Scientist: How does a small helical protein grip a surface that mixes exposed aromatic rings and greasy patches with charged side chains? The target is thiopurine S-methyltransferase from Pseudomonadota.

Its sequence is: MDAQFWHDKWQRREIGFHREQINPYLPAYFPTLGLHAGQTVFLPLCGKTRDVSYFLQLGLQVVGVELSEVAVQELFADLGVQPEISDVLGMRCYQTTQLRIFVGDFFKLTAEHLGRIDAIYDRAALVALPLNMRQAYAKHLLDLSHNAPQLLITYEYDQNVVDGPPFSISRSEVQQHYGGVYAIEDLHTAEVEGGMKGKTSATESVYCLRSNE

The starting 92-residue minibinder is: GSYLYRRQRRVIEDNAEEMELTDEQFNGLMAFLDEYKDDDRFAYLAVMSGDVFFNHTLEMVERVDLTEEQQDRVMELMYDLQVDLRDSVFNH

Backbone model:
Amino acid sequence: MDAQFWHDKWQRREIGFHREQINPYLPAYFPTLGLHAGQTVFLPLCGKTRDVSYFLQLGLQVVGVELSEVAVQELFADLGVQPEISDVLGMRCYQTTQLRIFVGDFFKLTAEHLGRIDAIYDRAALVALPLNMRQAYAKHLLDLSHNAPQLLITYEYDQNVVDGPPFSISRSEVQQHYGGVYAIEDLHTAEVEGGMKGKTSATESVYCLRSNE
Amino acid sequence: GSYLYRRQRRVIEDNAEEMELTDEQFNGLMAFLDEYKDDDRFAYLAVMSGDVFFNHTLEMVERVDLTEEQQDRVMELMYDLQVDLRDSVFNH
Repeated sequence: MDAQFWHDKWQRREIGFHREQINPYLPAYFPTLGLHAGQTVFLPLCGKTRDVSYFLQLGLQVVGVELSEVAVQELFADLGVQPEISDVLGMRCYQTTQLRIFVGDFFKLTAEHLGRIDAIYDRAALVALPLNMRQAYAKHLLDLSHNAPQLLITYEYDQNVVDGPPFSISRSEVQQHYGGVYAIEDLHTAEVEGGMKGKTSATESVYCLRSNE
Repeated sequence: GSYLYRRQRRVIEDNAEEMELTDEQFNGLMAFLDEYKDDDRFAYLAVMSGDVFFNHTLEMVERVDLTEEQQDRVMELMYDLQVDLRDSVFNH
């Protein structure tokens, strides 16, 4: 077995982890949060997402965290910008004027890394986590952001038929994680075309989570 | 067990005959996977980081007495699994 051949193959595949288009729910529903140019949106577990370009076009500051440095490098390459690379409080940070991406584990990120957060876009983050990690994730996210409002996208389907990720997260589970802190507004719910992995029906939901006070 | 453990176990079980694994080789692979059986933090890190998954798989094929052909097949199967799991998270 040639270990370098397999390592190179694994790294090249990470380059392809992205959507070709901005998530249509983003322009449709993110305006509900009412952010203005200069405010900051946080993207946990951001991967190589084209959704970042939507926020940049609105004049927002964007902060993210992603485990894969290769994915972060490709994100900046796709945006056509050259980031400054530094170490910030023990984490690698890729930064331009409007965009900061920390390379590392979300659970090691601190509020001091992020600074002020005005909103959260949670797509492909909560749904990426097995059940016993989601409570810790939600608590950490609230602490990091000081309960900033969120746009959250989830799926619901029969996990007895198909296993995650993305995992099935009911509205009741969203309430369990967030209902003590946020009012939960159901912005959209629709059937997923083709269901989950072609094997069971599924719904996709978009929530706005905002402080009760 | 973690969802990664269940998937890795199933992939090896489904391909054990094709790889011509001996009982000792199969049990060695299962014993390796069992070390991470309930580690949901590892499953999260491995699915989300190719380097974590690669290093885990490399350790597995180096610890079990496999032929070079069997090692390559395990690497291929685990690569395909990680690609599938990560794509499911980001591209759905």

Colleague: It has to cover the nonpolar parts while giving nearby polar groups partners. Here those parts include the target's first helix, bearing Trp6 and Trp10, and a patch around its Leu67 and Met133. Every structure and outcome we discuss is a computer prediction, with nothing measured in a lab.

Scientist: The first trial changes the binder's Tyr3 to Asn, Asp40 to Gln and Met75 to Thr. What happens?

Colleague: It comes out behind in the prediction. Asn3 gains a backbone hydrogen bond to target Gly164 but leaves Pro165. Gln40 loses the hydrogen bond to target Asn132, and the shorter Thr75 no longer reaches target Trp10. Any of these could contribute.

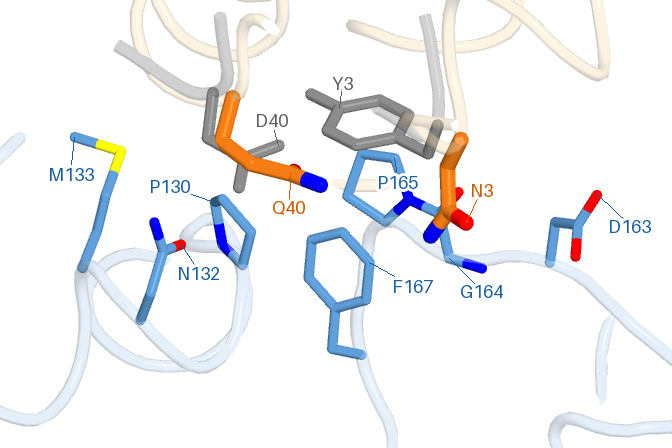
Tyr3 to Asn and Asp40 to Gln near target Pro165 and Asn132, with old side chains gray, new ones orange and target residues blue. Each close-up shows one of several predicted models, with close polar atoms joined by dashes; some don't hold up in repeat predictions, and the text doesn't count them.

Scientist: What about Tyr44 to Phe, Met48 to Leu and Glu76 to Lys?

Colleague: The prediction is essentially level. Phe44 keeps target Leu45, Leu129 and Met133 but loses Leu67 and Phe107, while Leu48 shifts from target Leu67 to Leu45. Lys76 lies against target Trp6 as the glutamate does, despite the reversed charge. The starting design remains the baseline.

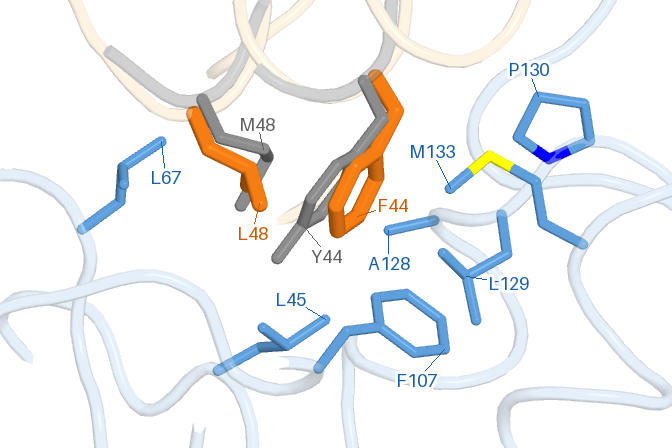
Tyr44 to Phe and Met48 to Leu beside target Leu45, Leu67 and Phe107.

Scientist: And Tyr3 to Phe with Arg86 to Phe?

Colleague: There is no real predicted change. Phe3 still rests on target Pro165 and Phe167 and adds Pro130, so the hydroxyl seems dispensable. Phe86 gives up the salt bridge to target Glu14 and finds no lasting partner. Neither swap is kept.

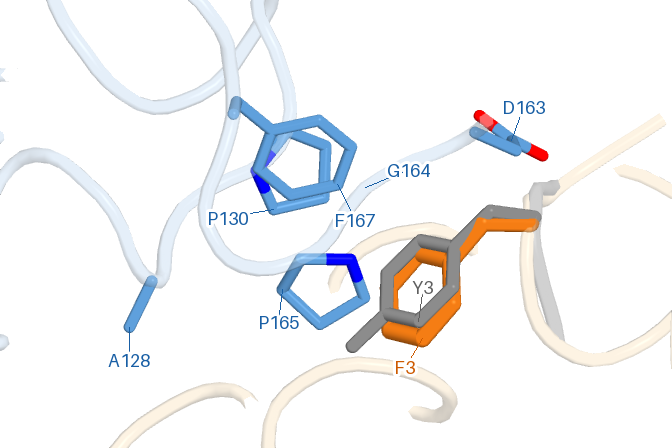
Tyr3 to Phe near target Pro130, Pro165 and Phe167.

Scientist: Next, Gly50 to Asn and Phe54 to Val?

Colleague: That is a predicted loss. Phe54 spans target Trp6, His7 and Trp10, whereas the smaller valine misses Trp6. Asn50 exchanges glycine's backbone hydrogen bond to target Glu14 for a bond to the Trp10 backbone. Poorer aromatic coverage may be the cost, though the swaps aren't separated.

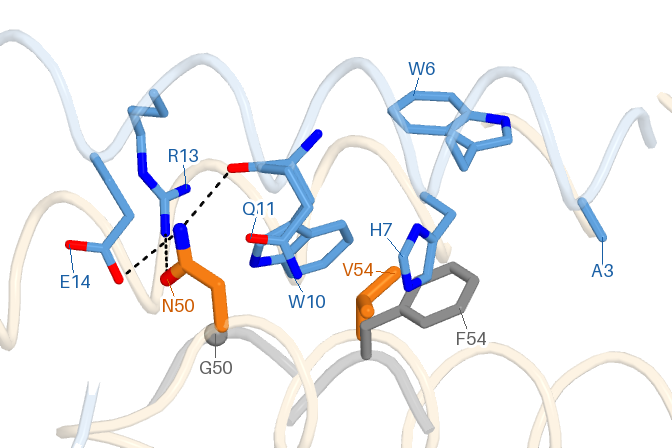
Gly50 to Asn and Phe54 to Val facing target Trp6, His7, Trp10 and Glu14.

Scientist: How do Arg41 to Tyr and Tyr44 to Trp fare?

Colleague: They come out ahead in the prediction and enter the baseline. Tyr41 replaces a salt bridge to target Asp105 with a hydrogen bond, and leans on Met133 instead of Phe107. Trp44 retains the old tyrosine's contacts with target Leu45, Leu67, Phe107, Leu129 and Met133, and also reaches Asp105. Broad rings with a hydrogen-bond donor plausibly suit a greasy patch edged by an acid, but the credit belongs to the pair.

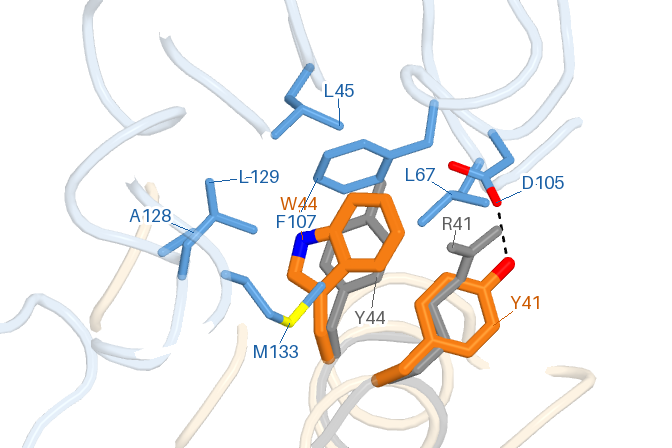
Arg41 to Tyr and Tyr44 to Trp around target Leu67, Asp105, Phe107 and Met133.

Scientist: Then Glu20 to Gly, Glu68 to Asp and Tyr79 to Leu?

Colleague: A predicted gain, so all three are carried forward. Binder position 20 sits in a loop with no stable target contact either way, and Asp68 preserves the hydrogen bond to the backbone of target Met1. Leu79 meets target Lys9, Trp10 and Arg13, just as tyrosine does. That arginine's salt bridge moves from binder Asp87 to Asp80. Such similar contacts don't clearly explain the gain.

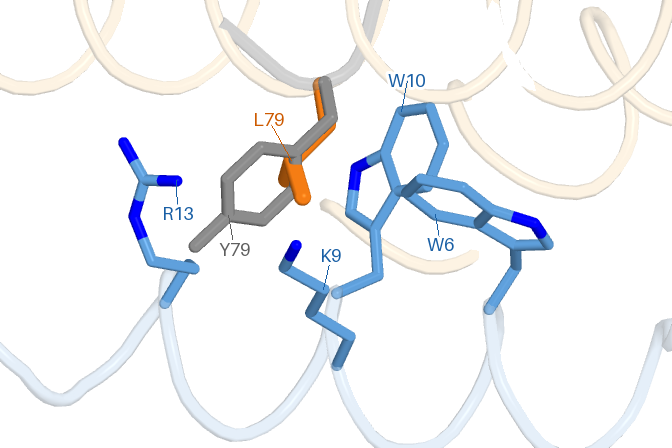
Tyr79 to Leu against target Lys9, Trp10 and Arg13.

Scientist: What comes of Trp44 to Val and Thr57 to Leu?

Colleague: This trial falls behind the baseline in the prediction. Val44 touches target Leu129, Pro130 and Met133 but loses Leu45, Leu67, Asp105 and Phe107. Leu57 meets target Trp10 as threonine does. I suspect valine is too small for the patch, although both swaps could matter.

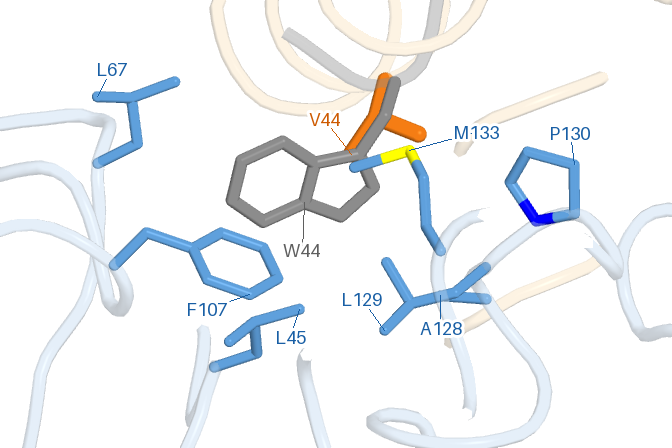
Trp44 to Val beside target Leu45, Leu67, Leu129 and Met133.

Scientist: And lengthening two acids, Asp40 to Glu and Asp68 to Glu?

Colleague: The prediction hardly moves, and the baseline stays. Glu40 keeps target Pro130 but loses its hydrogen bond to Asn132, which suggests that bond is not essential. Either acid at binder position 68 can bond to the backbone of target Met1.

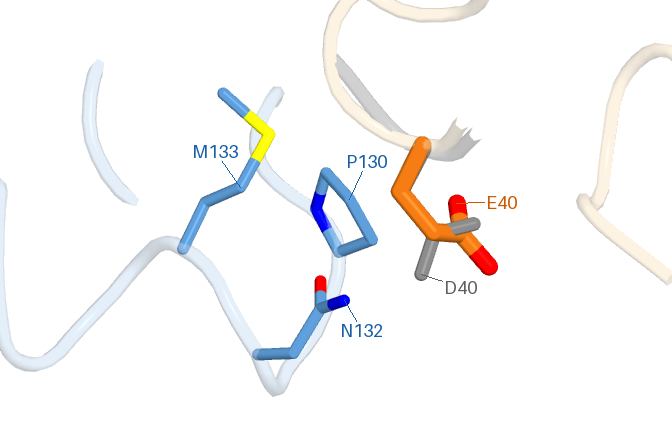
Asp40 to Glu near target Pro130 and Asn132.

Scientist: What about Phe54 to Met, Glu76 to Leu and Phe90 to His?

Colleague: Together they give a predicted loss. Met54 lets go of target Trp6, and nearby the hydrogen bond from binder Asp51 to target His7 disappears. Leu76 still touches target Trp6. His90 keeps the backbone hydrogen bond to target Arg123 but sheds contact with Gly47 and Ala124. Losing the ring at 54 is again one possible cause.

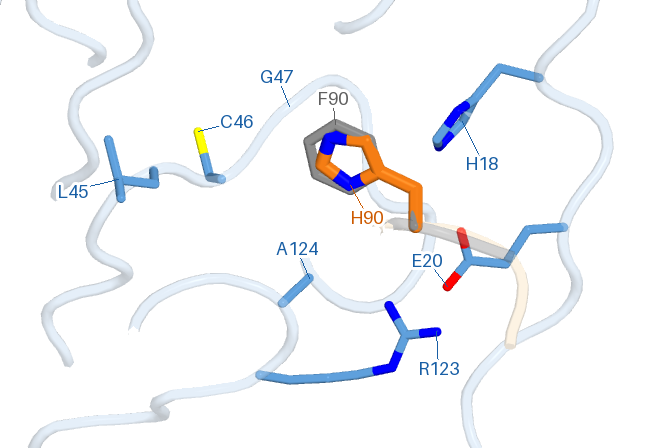
Phe90 to His near target Gly47, Arg123 and Ala124.

Scientist: Now Tyr3 to Arg, Met48 to Phe and Leu79 to Ala?

Colleague: The design comes out far behind in the prediction. Arg3 forms a salt bridge with target Asp163, but abandons Pro130 and Pro165 and brings its positive charge near Lys197. Phe48 adds target Leu45 and Ala128 to Leu67, while Ala79 no longer reaches target Lys9. Charge repulsion and lost nonpolar cover may outweigh the new contacts.

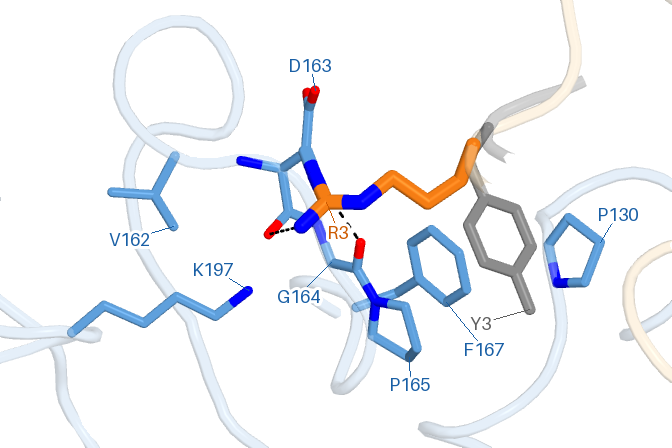
Tyr3 to Arg among target Asp163, Pro165 and Lys197.

Scientist: How about Asp51 to Glu with Phe90 to His?

Colleague: It is about even in the prediction, and is not kept. Glu51 maintains the hydrogen bond to target His7 and also lies against it. His90 again holds target Arg123 through the backbone while losing Gly47 and Ala124. Histidine thus looks tolerable, pointing suspicion in its earlier trial toward the swaps at 54 and 76.

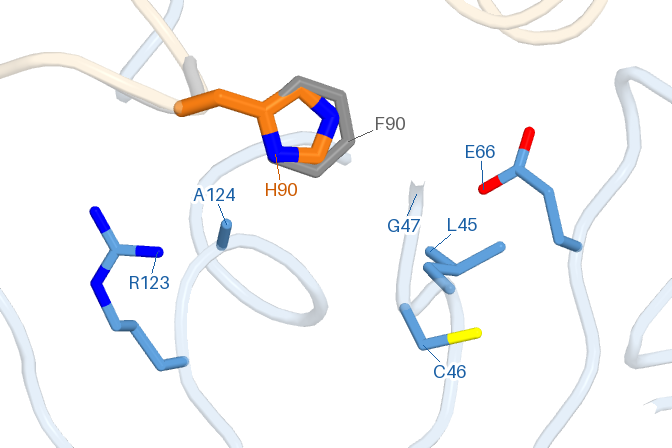
Phe90 to His beside target Gly47, Arg123 and Ala124.

Scientist: And Trp44 to Asn, Leu79 to Phe and Asp87 to Tyr?

Colleague: The predicted loss is large. The binder can't be placed reliably, so there are no new contacts to read. In the baseline, Trp44 covers the patch around target Leu67, Leu79 sits against target Trp10, and Asp87 only grazes target Phe17. A small polar asparagine seems a poor match for that patch, but the blame can't be assigned.

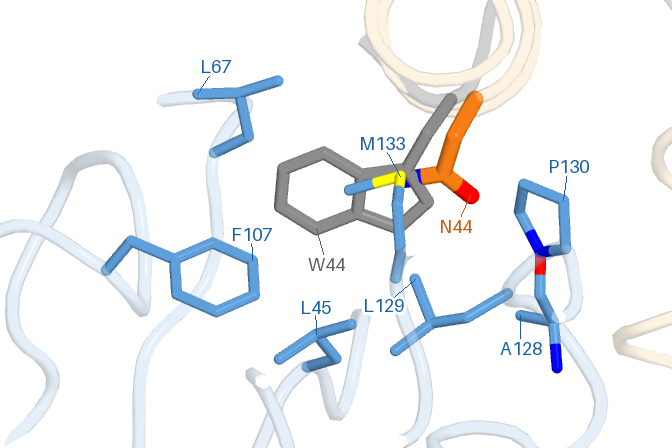
Trp44 to Asn with target Leu45, Leu67, Phe107 and Met133.

Scientist: What follows from Arg6 to Glu, Ser49 to Val and Asn91 to Glu?

Colleague: Predicted binding is much the same, so the baseline holds. Glu6 loses the salt bridge to target Asp163, but binder Arg10 takes it over, perhaps compensating. Val49 settles against target Leu67, which serine only brushes. Glu91 trades contact with target Phe17 for a backbone hydrogen bond to Arg19.

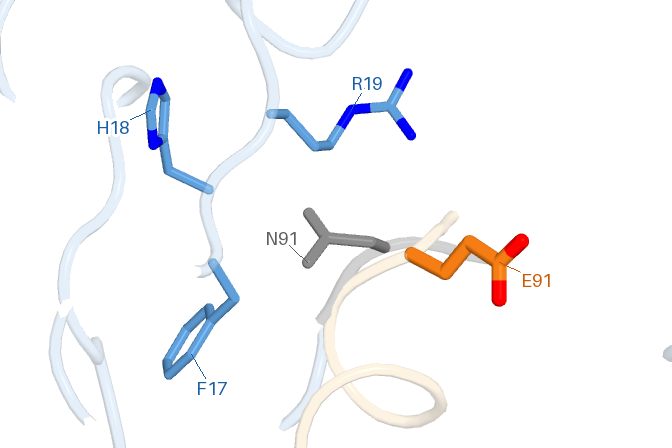
Asn91 to Glu near target Phe17, His18 and Arg19.

Scientist: And Phe53 to Leu with Phe90 to His?

Colleague: This pair comes out behind in the prediction. Leu53 still touches target Trp10, but binder Thr57 loses it. His90 keeps its bond to target Arg123 and meets His18 in place of Gly47 and Ala124. Since His90 is tolerated alongside Glu51, I infer that Phe53's ring helps seat the target's tryptophan.

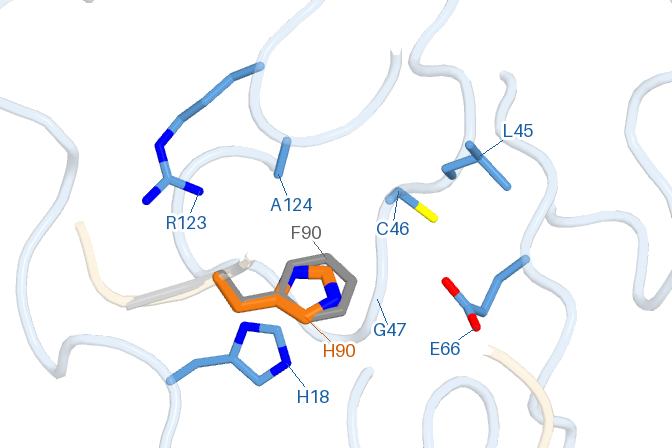
Phe90 to His near target His18, Gly47 and Arg123.

Scientist: What about Tyr41 to Met, Gly50 to Lys and Phe54 to Gly?

Colleague: They bring a large predicted loss. Met41 keeps target Met133 but loses Asp105. Lys50 bonds to the backbone of target Trp10 and Arg13, replacing the bond to Glu14. Gly54, lacking a side chain, leaves target Trp6 and His7 and scarcely meets Trp10. Stripping cover from those rings is probably costly, though the other swaps may contribute.

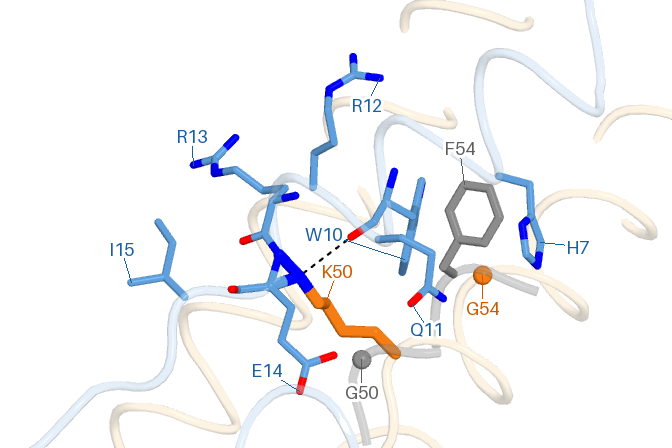
Gly50 to Lys and Phe54 to Gly facing target His7, Trp10, Arg13 and Glu14.

Scientist: Which design is best overall?

Colleague: The baseline carrying Glu20 to Gly, Arg41 to Tyr, Tyr44 to Trp, Glu68 to Asp and Tyr79 to Leu. It comes out far ahead of the start in the prediction, with a confidently modelled interface.

Its sequence is: GSYLYRRQRRVIEDNAEEMGLTDEQFNGLMAFLDEYKDDDYFAWLAVMSGDVFFNHTLEMVERVDLTDEQQDRVMELMLDLQVDLRDSVFNH

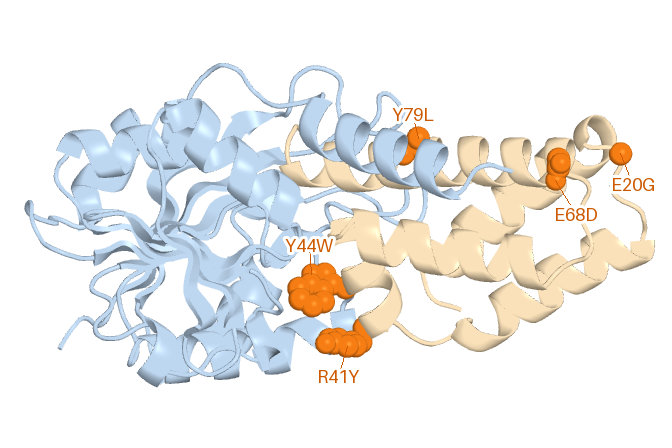
The final complex, with the target pale blue, the binder pale orange and side chains that differ from the start as orange spheres.

Scientist: So what does this target want from a binder?

Colleague: The predictions favor nonpolar cover in two main places, though the evidence comes from grouped swaps. One is the target patch of Leu45, Leu67, Phe107, Leu129 and Met133, best served by binder Trp44 together with Tyr41, which hydrogen-bonds to target Asp105. The other is the target's first helix, where binder Phe53, Phe54, Met75 and Leu79 gather around Trp10, with Gly50 alongside and an acid at 51 for target His7.

An aromatic ring at binder position 3 also suits target Pro165 and Phe167. Positions 40, 68 and 90 appear more forgiving, the last perhaps because its hydrogen bond uses the backbone. The predictions argue against small side chains at 44, giving up the rings at 53 or 54, and placing positive charge at 3 near target Lys197. Extra hydrogen bonds or salt bridges do not appear to make up for lost nonpolar cover.